Q: The target is a VOC family protein from the Terrabacteria group, possibly a single domain of it: MTIVHGVVFDCADAAALAAFWKDALGWEYRTRRPEEGWVSLQPPGGPAAGFISFGAVPEGKVVKNRVHLDIRPSEGVAWEEERARLEALGATTLQHFEDAHDIMADPEGNEFCLLNPRWY

The starting binder, a nanobody numbered sequentially along its chain, is: QVQLQESGGGLVQSGGSLRLSCAASRNDLIILAAGWYRQAPGNQRELVASINSLGRTDYVDSVKGRFTISRDIAENTVYLQMNSLNPEDTAVYYCKGLIFRRDPRELYWGKGTQVTVSS

Folding the sequences together gives this model.
Amino acid sequence: MTIVHGVVFDCADAAALAAFWKDALGWEYRTRRPEEGWVSLQPPGGPAAGFISFGAVPEGKVVKNRVHLDIRPSEGVAWEEERARLEALGATTLQHFEDAHDIMADPEGNEFCLLNPRWY
Amino acid sequence: QVQLQESGGGLVQSGGSLRLSCAASRNDLIILAAGWYRQAPGNQRELVASINSLGRTDYVDSVKGRFTISRDIAENTVYLQMNSLNPEDTAVYYCKGLIFRRDPRELYWGKGTQVTVSS
Repeated sequence: MTIVHGVVFDCADAAALAAFWKDALGWEYRTRRPEEGWVSLQPPGGPAAGFISFGAVPEGKVVKNRVHLDIRPSEGVAWEEERARLEALGATTLQHFEDAHDIMADPEGNEFCLLNPRWY
Repeated sequence: QVQLQESGGGLVQSGGSLRLSCAASRNDLIILAAGWYRQAPGNQRELVASINSLGRTDYVDSVKGRFTISRDIAENTVYLQMNSLNPEDTAVYYCKGLIFRRDPRELYWGKGTQVTVSS
């Protein structure tokens, strides 16, 4: 059986993109080697869930990603408030789907969904 | 076209029970989450019970302990068991469902089913 160790984002600027996701998730640095194009994040209190890592690559994004994160507000945080917070950190709202979820993009254009806790 | 279909409504005596069902119009549609809403004459449609994609349920205070929302994943059907009904429960009951069919996941309404509780 295999274990999901984490997710790696191929990106242009590992330090900047990791900083966005660090602040978005409230996670902490696991490894910081920005001069080598590598930054890794871990959940608070250790690697119970796995890692999100950022690796600099020469290739740019050309089309919509076929894998994306689903994220939701922390308990007690309103869905609209979290959308605004993520936008202030540098995310872009691409599309609203009624009261179900938003499709958003991180600063490098990677799509993700901000879920309404009512349905997710 | 995608539709949700409610069934199980009808006329029932005060103190009685009904079980509502909500199913998708086609077998290739997956109901990920659902809510039951009701609308009495002259009132706005209100949420009464919900079940999210993780199976967490929520109820409005007026139905807690009397209504139970559930989901049968194998049958792709959502239920609302309504016990200890009283005349104030009289309304058209609507299912609203989060449907996966293709990207994106979307919310859809059913057509409604009448529940009438006599004194």

A: All structures and binding outcomes here are computed rather than measured.

Q: The first round changes the binder's serine 53 to threonine in CDR2. The serine's backbone hydrogen-bonds to that of target Trp119. Is predicted binding weaker?

A: No, equivalent, so the starting design remains the parent sequence, the best so far. Threonine keeps that bond, rests against target Tyr120 and hydrogen-bonds to its backbone, without evident benefit.

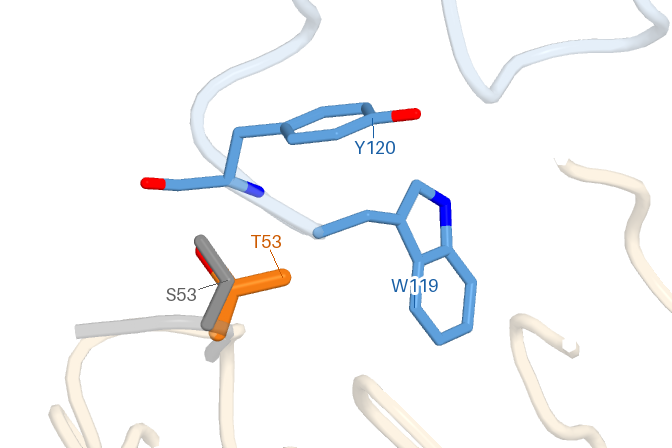
Serine 53 to threonine by target Trp119 and Tyr120, with the old side chain gray, the new one orange and target residues blue. Throughout, dashed lines are the polar contacts of just the one model drawn; some don't hold up in repeat predictions, and the text doesn't count them.

Q: Arg56 in CDR2 grazes target Glu75. What does arginine 56 to tyrosine do to affinity?

A: It leaves predicted affinity about the same and is not kept. Tyrosine finds no lasting contact, suggesting this position contributes little.

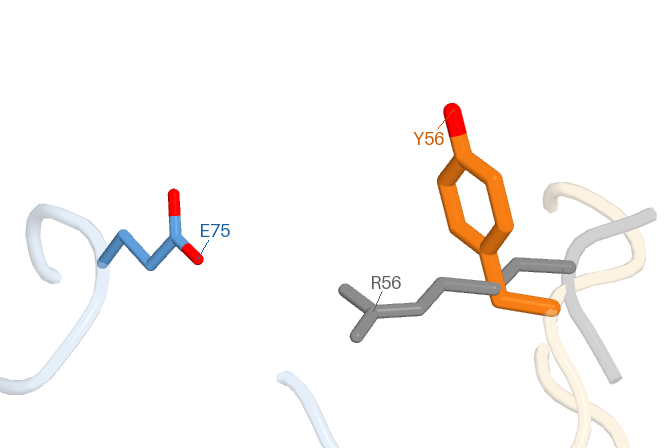
Arginine 56 to tyrosine, with target Glu75.

Q: Leu107 in CDR3 lies against target Asp99, Ala100 and Trp119. Is leucine 107 to glutamate an improvement?

A: No, a large predicted step backward. The binder has no reliable placement, plausibly because an acid replaces nonpolar packing beside the already negative Asp99.

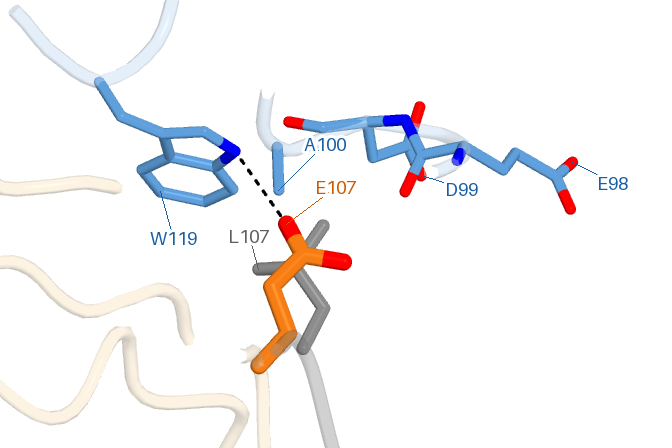
Leucine 107 to glutamate, with target Glu98, Asp99, Ala100 and Trp119.

Q: Does leucine 107 to serine, at that same patch, weaken binding?

A: Yes, predicted binding is far weaker, and the pose is again uncertain. Serine is uncharged, so losing leucine's hydrophobic bulk seems damaging in itself.

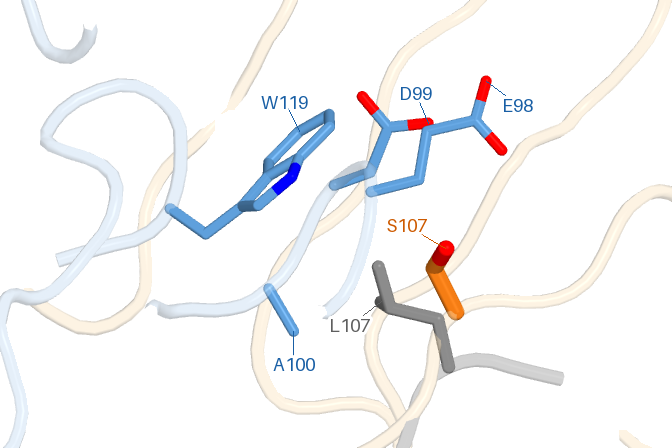
Leucine 107 to serine, with target Glu98, Asp99, Ala100 and Trp119.

Q: Lys96 in CDR3 forms a salt bridge with target Asp99 and leans on Trp119. How does lysine 96 to asparagine affect affinity?

A: It reduces predicted affinity and leaves no dependable pose. Asparagine lacks both the charge and the long carbon chain, and either loss could matter.

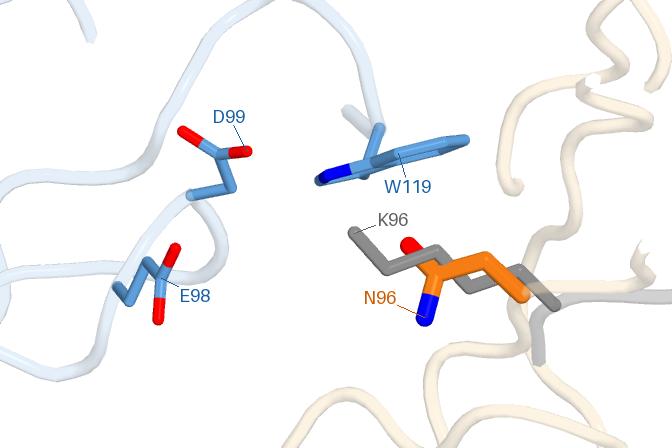
Lysine 96 to asparagine, with target Glu98, Asp99 and Trp119.

Q: Leu54 in CDR2 only brushes target Tyr120. Does leucine 54 to arginine improve on the parent sequence?

A: Yes, a predicted improvement, and it is carried forward. Arginine hydrogen-bonds to the Tyr120 backbone and lies against target Arg72, while binder Ser53 gains a hydrogen bond to the Trp119 backbone. These gains apparently outweigh having like charges close together.

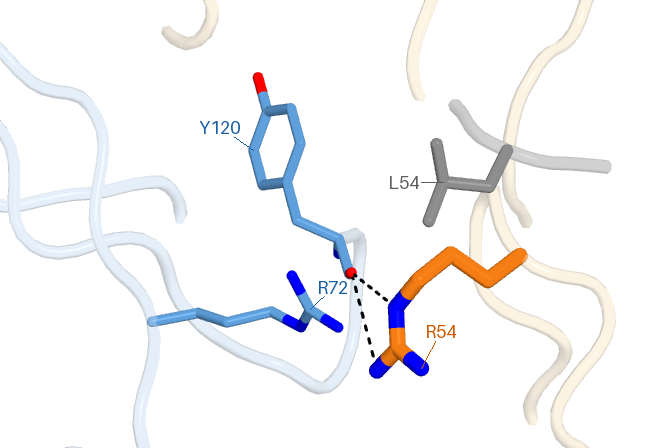
Leucine 54 to arginine, with target Arg72 and Tyr120.

Q: Given those contacts with Arg72 and Tyr120, does arginine 54 to lysine make a weaker binder?

A: Yes, far weaker in the prediction. Lysine stays near Arg72's charge without the packing or backbone bond. Binder Asn52 also loses its bond to the backbone of target Pro117, though binder Arg105 gains one to Tyr120. Arginine's flat guanidinium group, able to stack and donate hydrogen bonds, probably matters more than its charge.

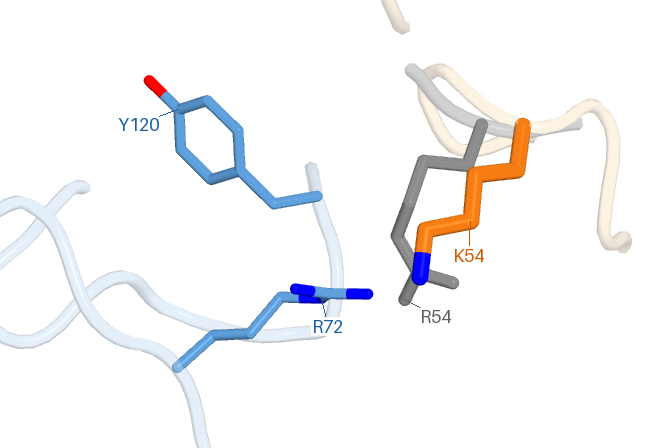
Arginine 54 to lysine, with target Arg72 and Tyr120.

Q: Leu107 still sits against target Asp99, Ala100 and Trp119. What does leucine 107 to aspartate do?

A: It sharply reduces predicted affinity, with no trustworthy pose. Aspartate likely combines serine's shortness with glutamate's unwelcome charge.

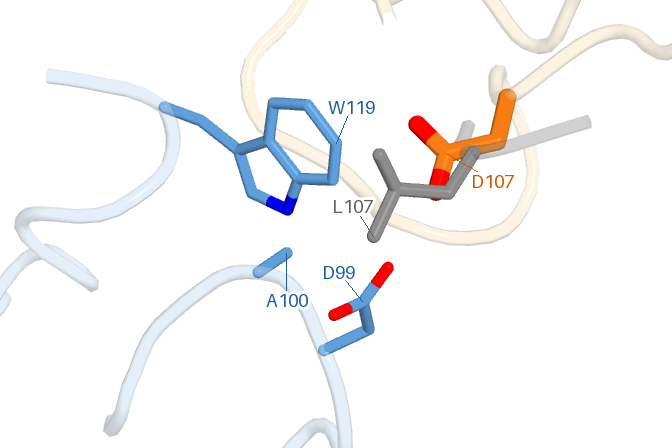
Leucine 107 to aspartate, with target Asp99, Ala100 and Trp119.

Q: Ala33 in CDR1 rests on target Trp119. Is alanine 33 to leucine a step forward?

A: No, a large predicted step backward, and the binder's placement becomes uncertain. There is probably too little room beside the tryptophan ring for a branched side chain.

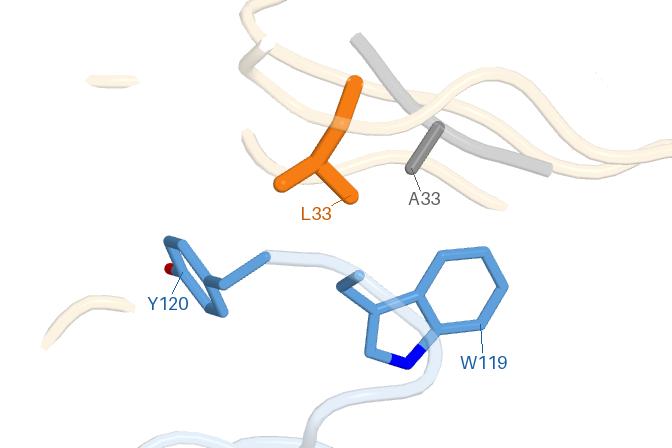
Alanine 33 to leucine, with target Trp119 and Tyr120.

Q: Glu106 in CDR3 has no consistent target contact. Does glutamate 106 to arginine weaken binding?

A: No, predicted binding is stronger, and this becomes the parent sequence. Arginine only skims target Phe97, while binder Leu47 loses contact with target Arg118 and binder Ser53 loses its added bond to Trp119. The contacts don't explain the gain, though reversing the charge may suit the target's acidic Glu98 and Asp99.

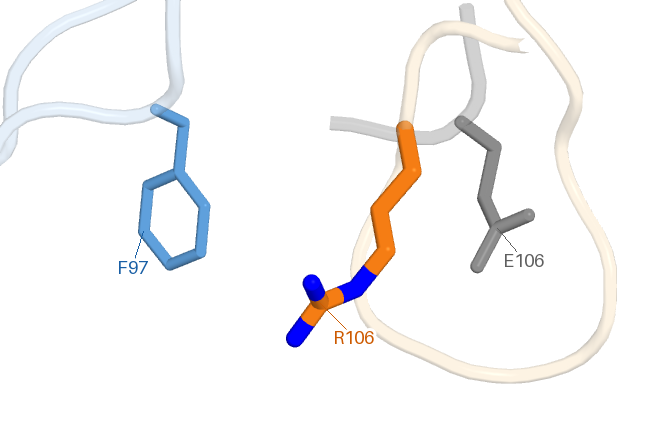
Glutamate 106 to arginine, with target Phe97.

Q: Ser50 in CDR2 also lacks a lasting contact. What does serine 50 to isoleucine do to affinity?

A: It raises predicted affinity and is kept. Isoleucine nestles against target Arg118 and Trp119, probably filling a gap with nonpolar surface, and binder Arg105 gains a hydrogen bond to Tyr120. Binder Lys96 and Leu107 both let go of target Asp99, so that salt bridge appears dispensable.

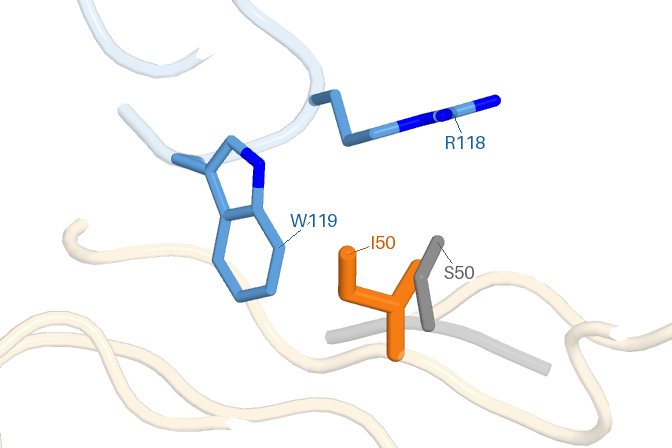
Serine 50 to isoleucine, with target Arg118 and Trp119.

Q: Asp58 in CDR2 makes no regular contact with the target. Is aspartate 58 to glutamate an improvement?

A: No, the predictions are roughly equal, so the parent sequence stands. The longer acid forms a salt bridge with target Arg118, but the cost of shedding water may cancel its benefit.

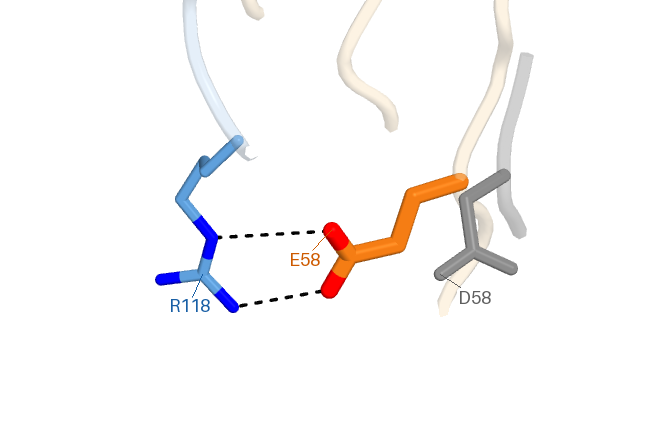
Aspartate 58 to glutamate, with target Arg118.

Q: Pro104 in CDR3 lies against target Phe97. Is the binder weaker after changing proline 104 to lysine?

A: No, just equivalent in the prediction, and proline stays. Lysine holds no contact, so proline's packing seems to add little.

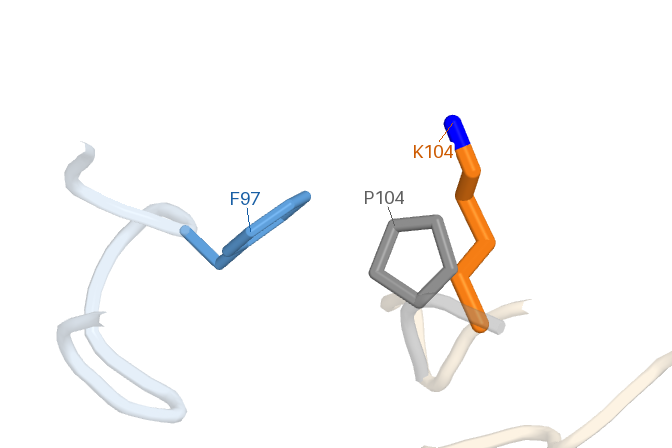
Proline 104 to lysine, with target Phe97.

Q: Leu107 now touches target Glu98, Ala100 and Trp119. How does leucine 107 to tyrosine affect affinity?

A: It greatly reduces predicted affinity. Tyrosine meets Asp99 and Ala100 but leaves Glu98 and Trp119. Binder Lys96 regains its salt bridge, yet binder Asn52 loses its Pro117 bond, and Arg54 and Arg105 stop packing against target Tyr120. The ring may be too bulky, shifting the wider interface.

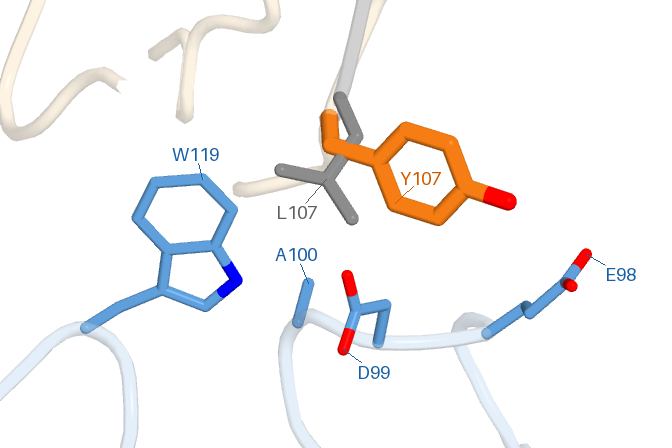
Leucine 107 to tyrosine, with target Glu98, Asp99, Ala100 and Trp119.

Q: Ile50 fits against target Arg118 and Trp119. Does isoleucine 50 to aspartate improve on the parent sequence?

A: No, a predicted step backward. Aspartate touches Arg118 and forms a salt bridge with it, binder Tyr37 hydrogen-bonds to that arginine, and binder Lys96 and Leu107 return to Asp99. But this position's contact with Trp119 is gone, and nonpolar packing there seems worth more than the polar gains.

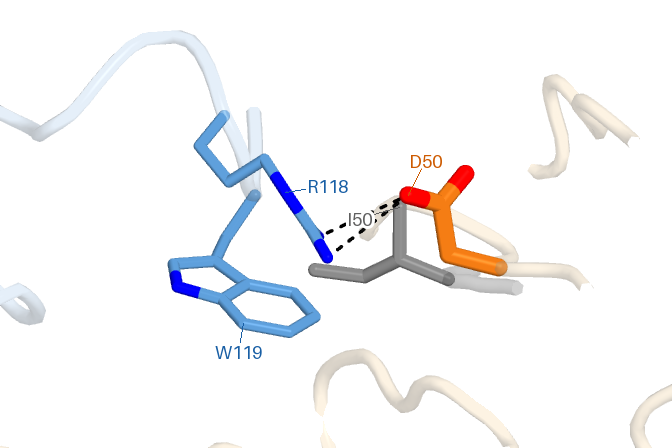
Isoleucine 50 to aspartate, with target Arg118 and Trp119.

Q: Arg105 in CDR3 forms a salt bridge with target Asp70, and both hydrogen-bonds to and leans on Tyr120. Does arginine 105 to phenylalanine weaken binding?

A: Yes, predicted binding is weaker. Phenylalanine still lies against Tyr120 but can make neither polar interaction, which likely explains the decline.

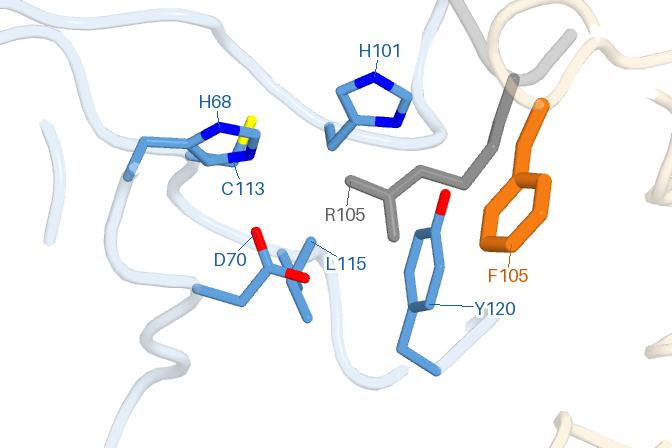
Arginine 105 to phenylalanine, with target His68, Asp70, His101, Cys113, Leu115 and Tyr120.

Q: Asn52 in CDR2 hydrogen-bonds to the backbone of target Pro117 and touches Trp119 and Tyr120. What does asparagine 52 to leucine do?

A: It reduces predicted affinity substantially. Leucine touches both rings but cannot make the hydrogen bond. Binder Arg105 loses its hold on Tyr120, and binder Leu107 trades Glu98 for Asp99. The asparagine's bond probably helps align the target's tail.

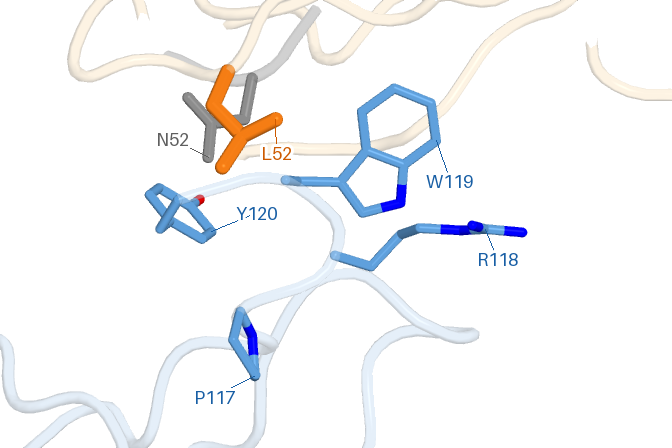
Asparagine 52 to leucine, with target Pro117, Arg118, Trp119 and Tyr120.

Q: This round combines alanine 34 to glycine in CDR1 with isoleucine 51 to leucine and aspartate 58 to glutamate in CDR2. Ala34 grazes target Trp119, and the others have no lasting contact. Is the combination an improvement?

A: Yes, a predicted improvement, and all three are carried forward. Gly34 still just brushes Trp119, Leu51 stays off the target, Glu58 forms a salt bridge with Arg118, and binder Leu107 regains Asp99. The glutamate alone made little difference earlier, so no single substitution can take the credit.

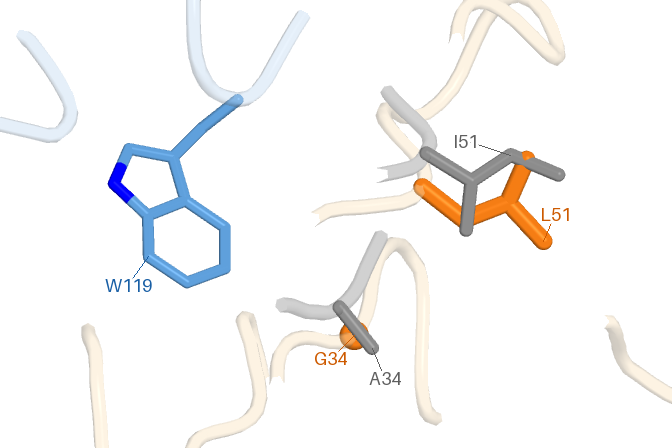
Alanine 34 to glycine and isoleucine 51 to leucine, with target Trp119.

Q: Arg106 now rests against target Phe97. Does arginine 106 to lysine make a weaker binder?

A: No, an equivalent one in the prediction, so arginine stays. Lysine also lies against Phe97, suggesting that either long, positive side chain serves.

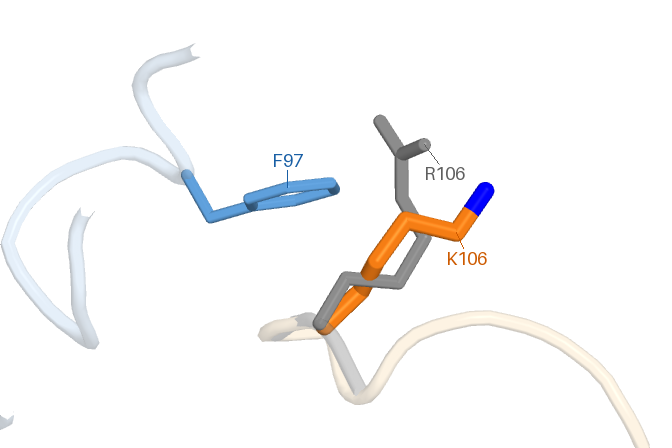
Arginine 106 to lysine, with target Phe97.

Q: Which design is best overall?

A: The one with Gly34, Ile50, Leu51, Arg54, Glu58 and Arg106. It has a confidently modelled interface and is predicted to bind far better than the start: QVQLQESGGGLVQSGGSLRLSCAASRNDLIILAGGWYRQAPGNQRELVAILNSRGRTEYVDSVKGRFTISRDIAENTVYLQMNSLNPEDTAVYYCKGLIFRRDPRRLYWGKGTQVTVSS

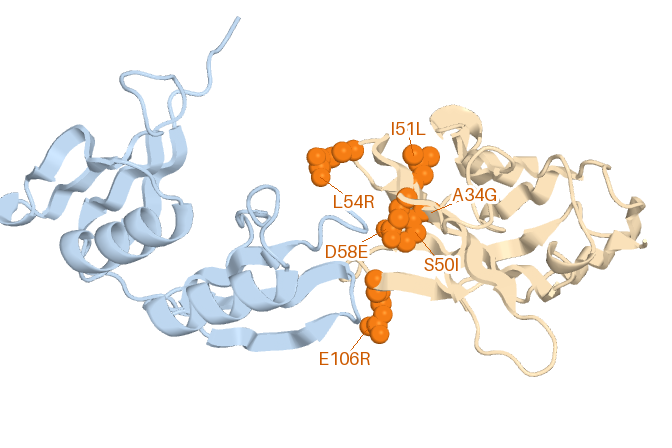
The whole final complex, with the target pale blue, the binder pale orange and side chains that differ from the start as orange spheres.

Q: What does this target want from a binder?

A: The predictions favor a close fit around the target's tail, from Pro117 to Tyr120. Around Trp119, they prefer a small alanine at binder position 33, a nonpolar isoleucine at 50, lysine over asparagine at 96, and leucine at 107, which also covers target Glu98 to Ala100.

They also favor specific polar anchors: binder Asn52 to the Pro117 backbone, Arg54 to the Tyr120 backbone, and Arg105 to Asp70. Position 106, beside target Phe97, does well with arginine or lysine, while 53, 56 and 104 tolerate the substitutions tried. Gly34, Leu51 and Glu58 are supported only as a group.

The predictions argue against added bulk at 33, acids, serine or tyrosine at 107, lysine at 54, and nonpolar replacements at 52 or 105. An extra salt bridge is no guarantee of better predicted binding, especially when it costs packing against Trp119.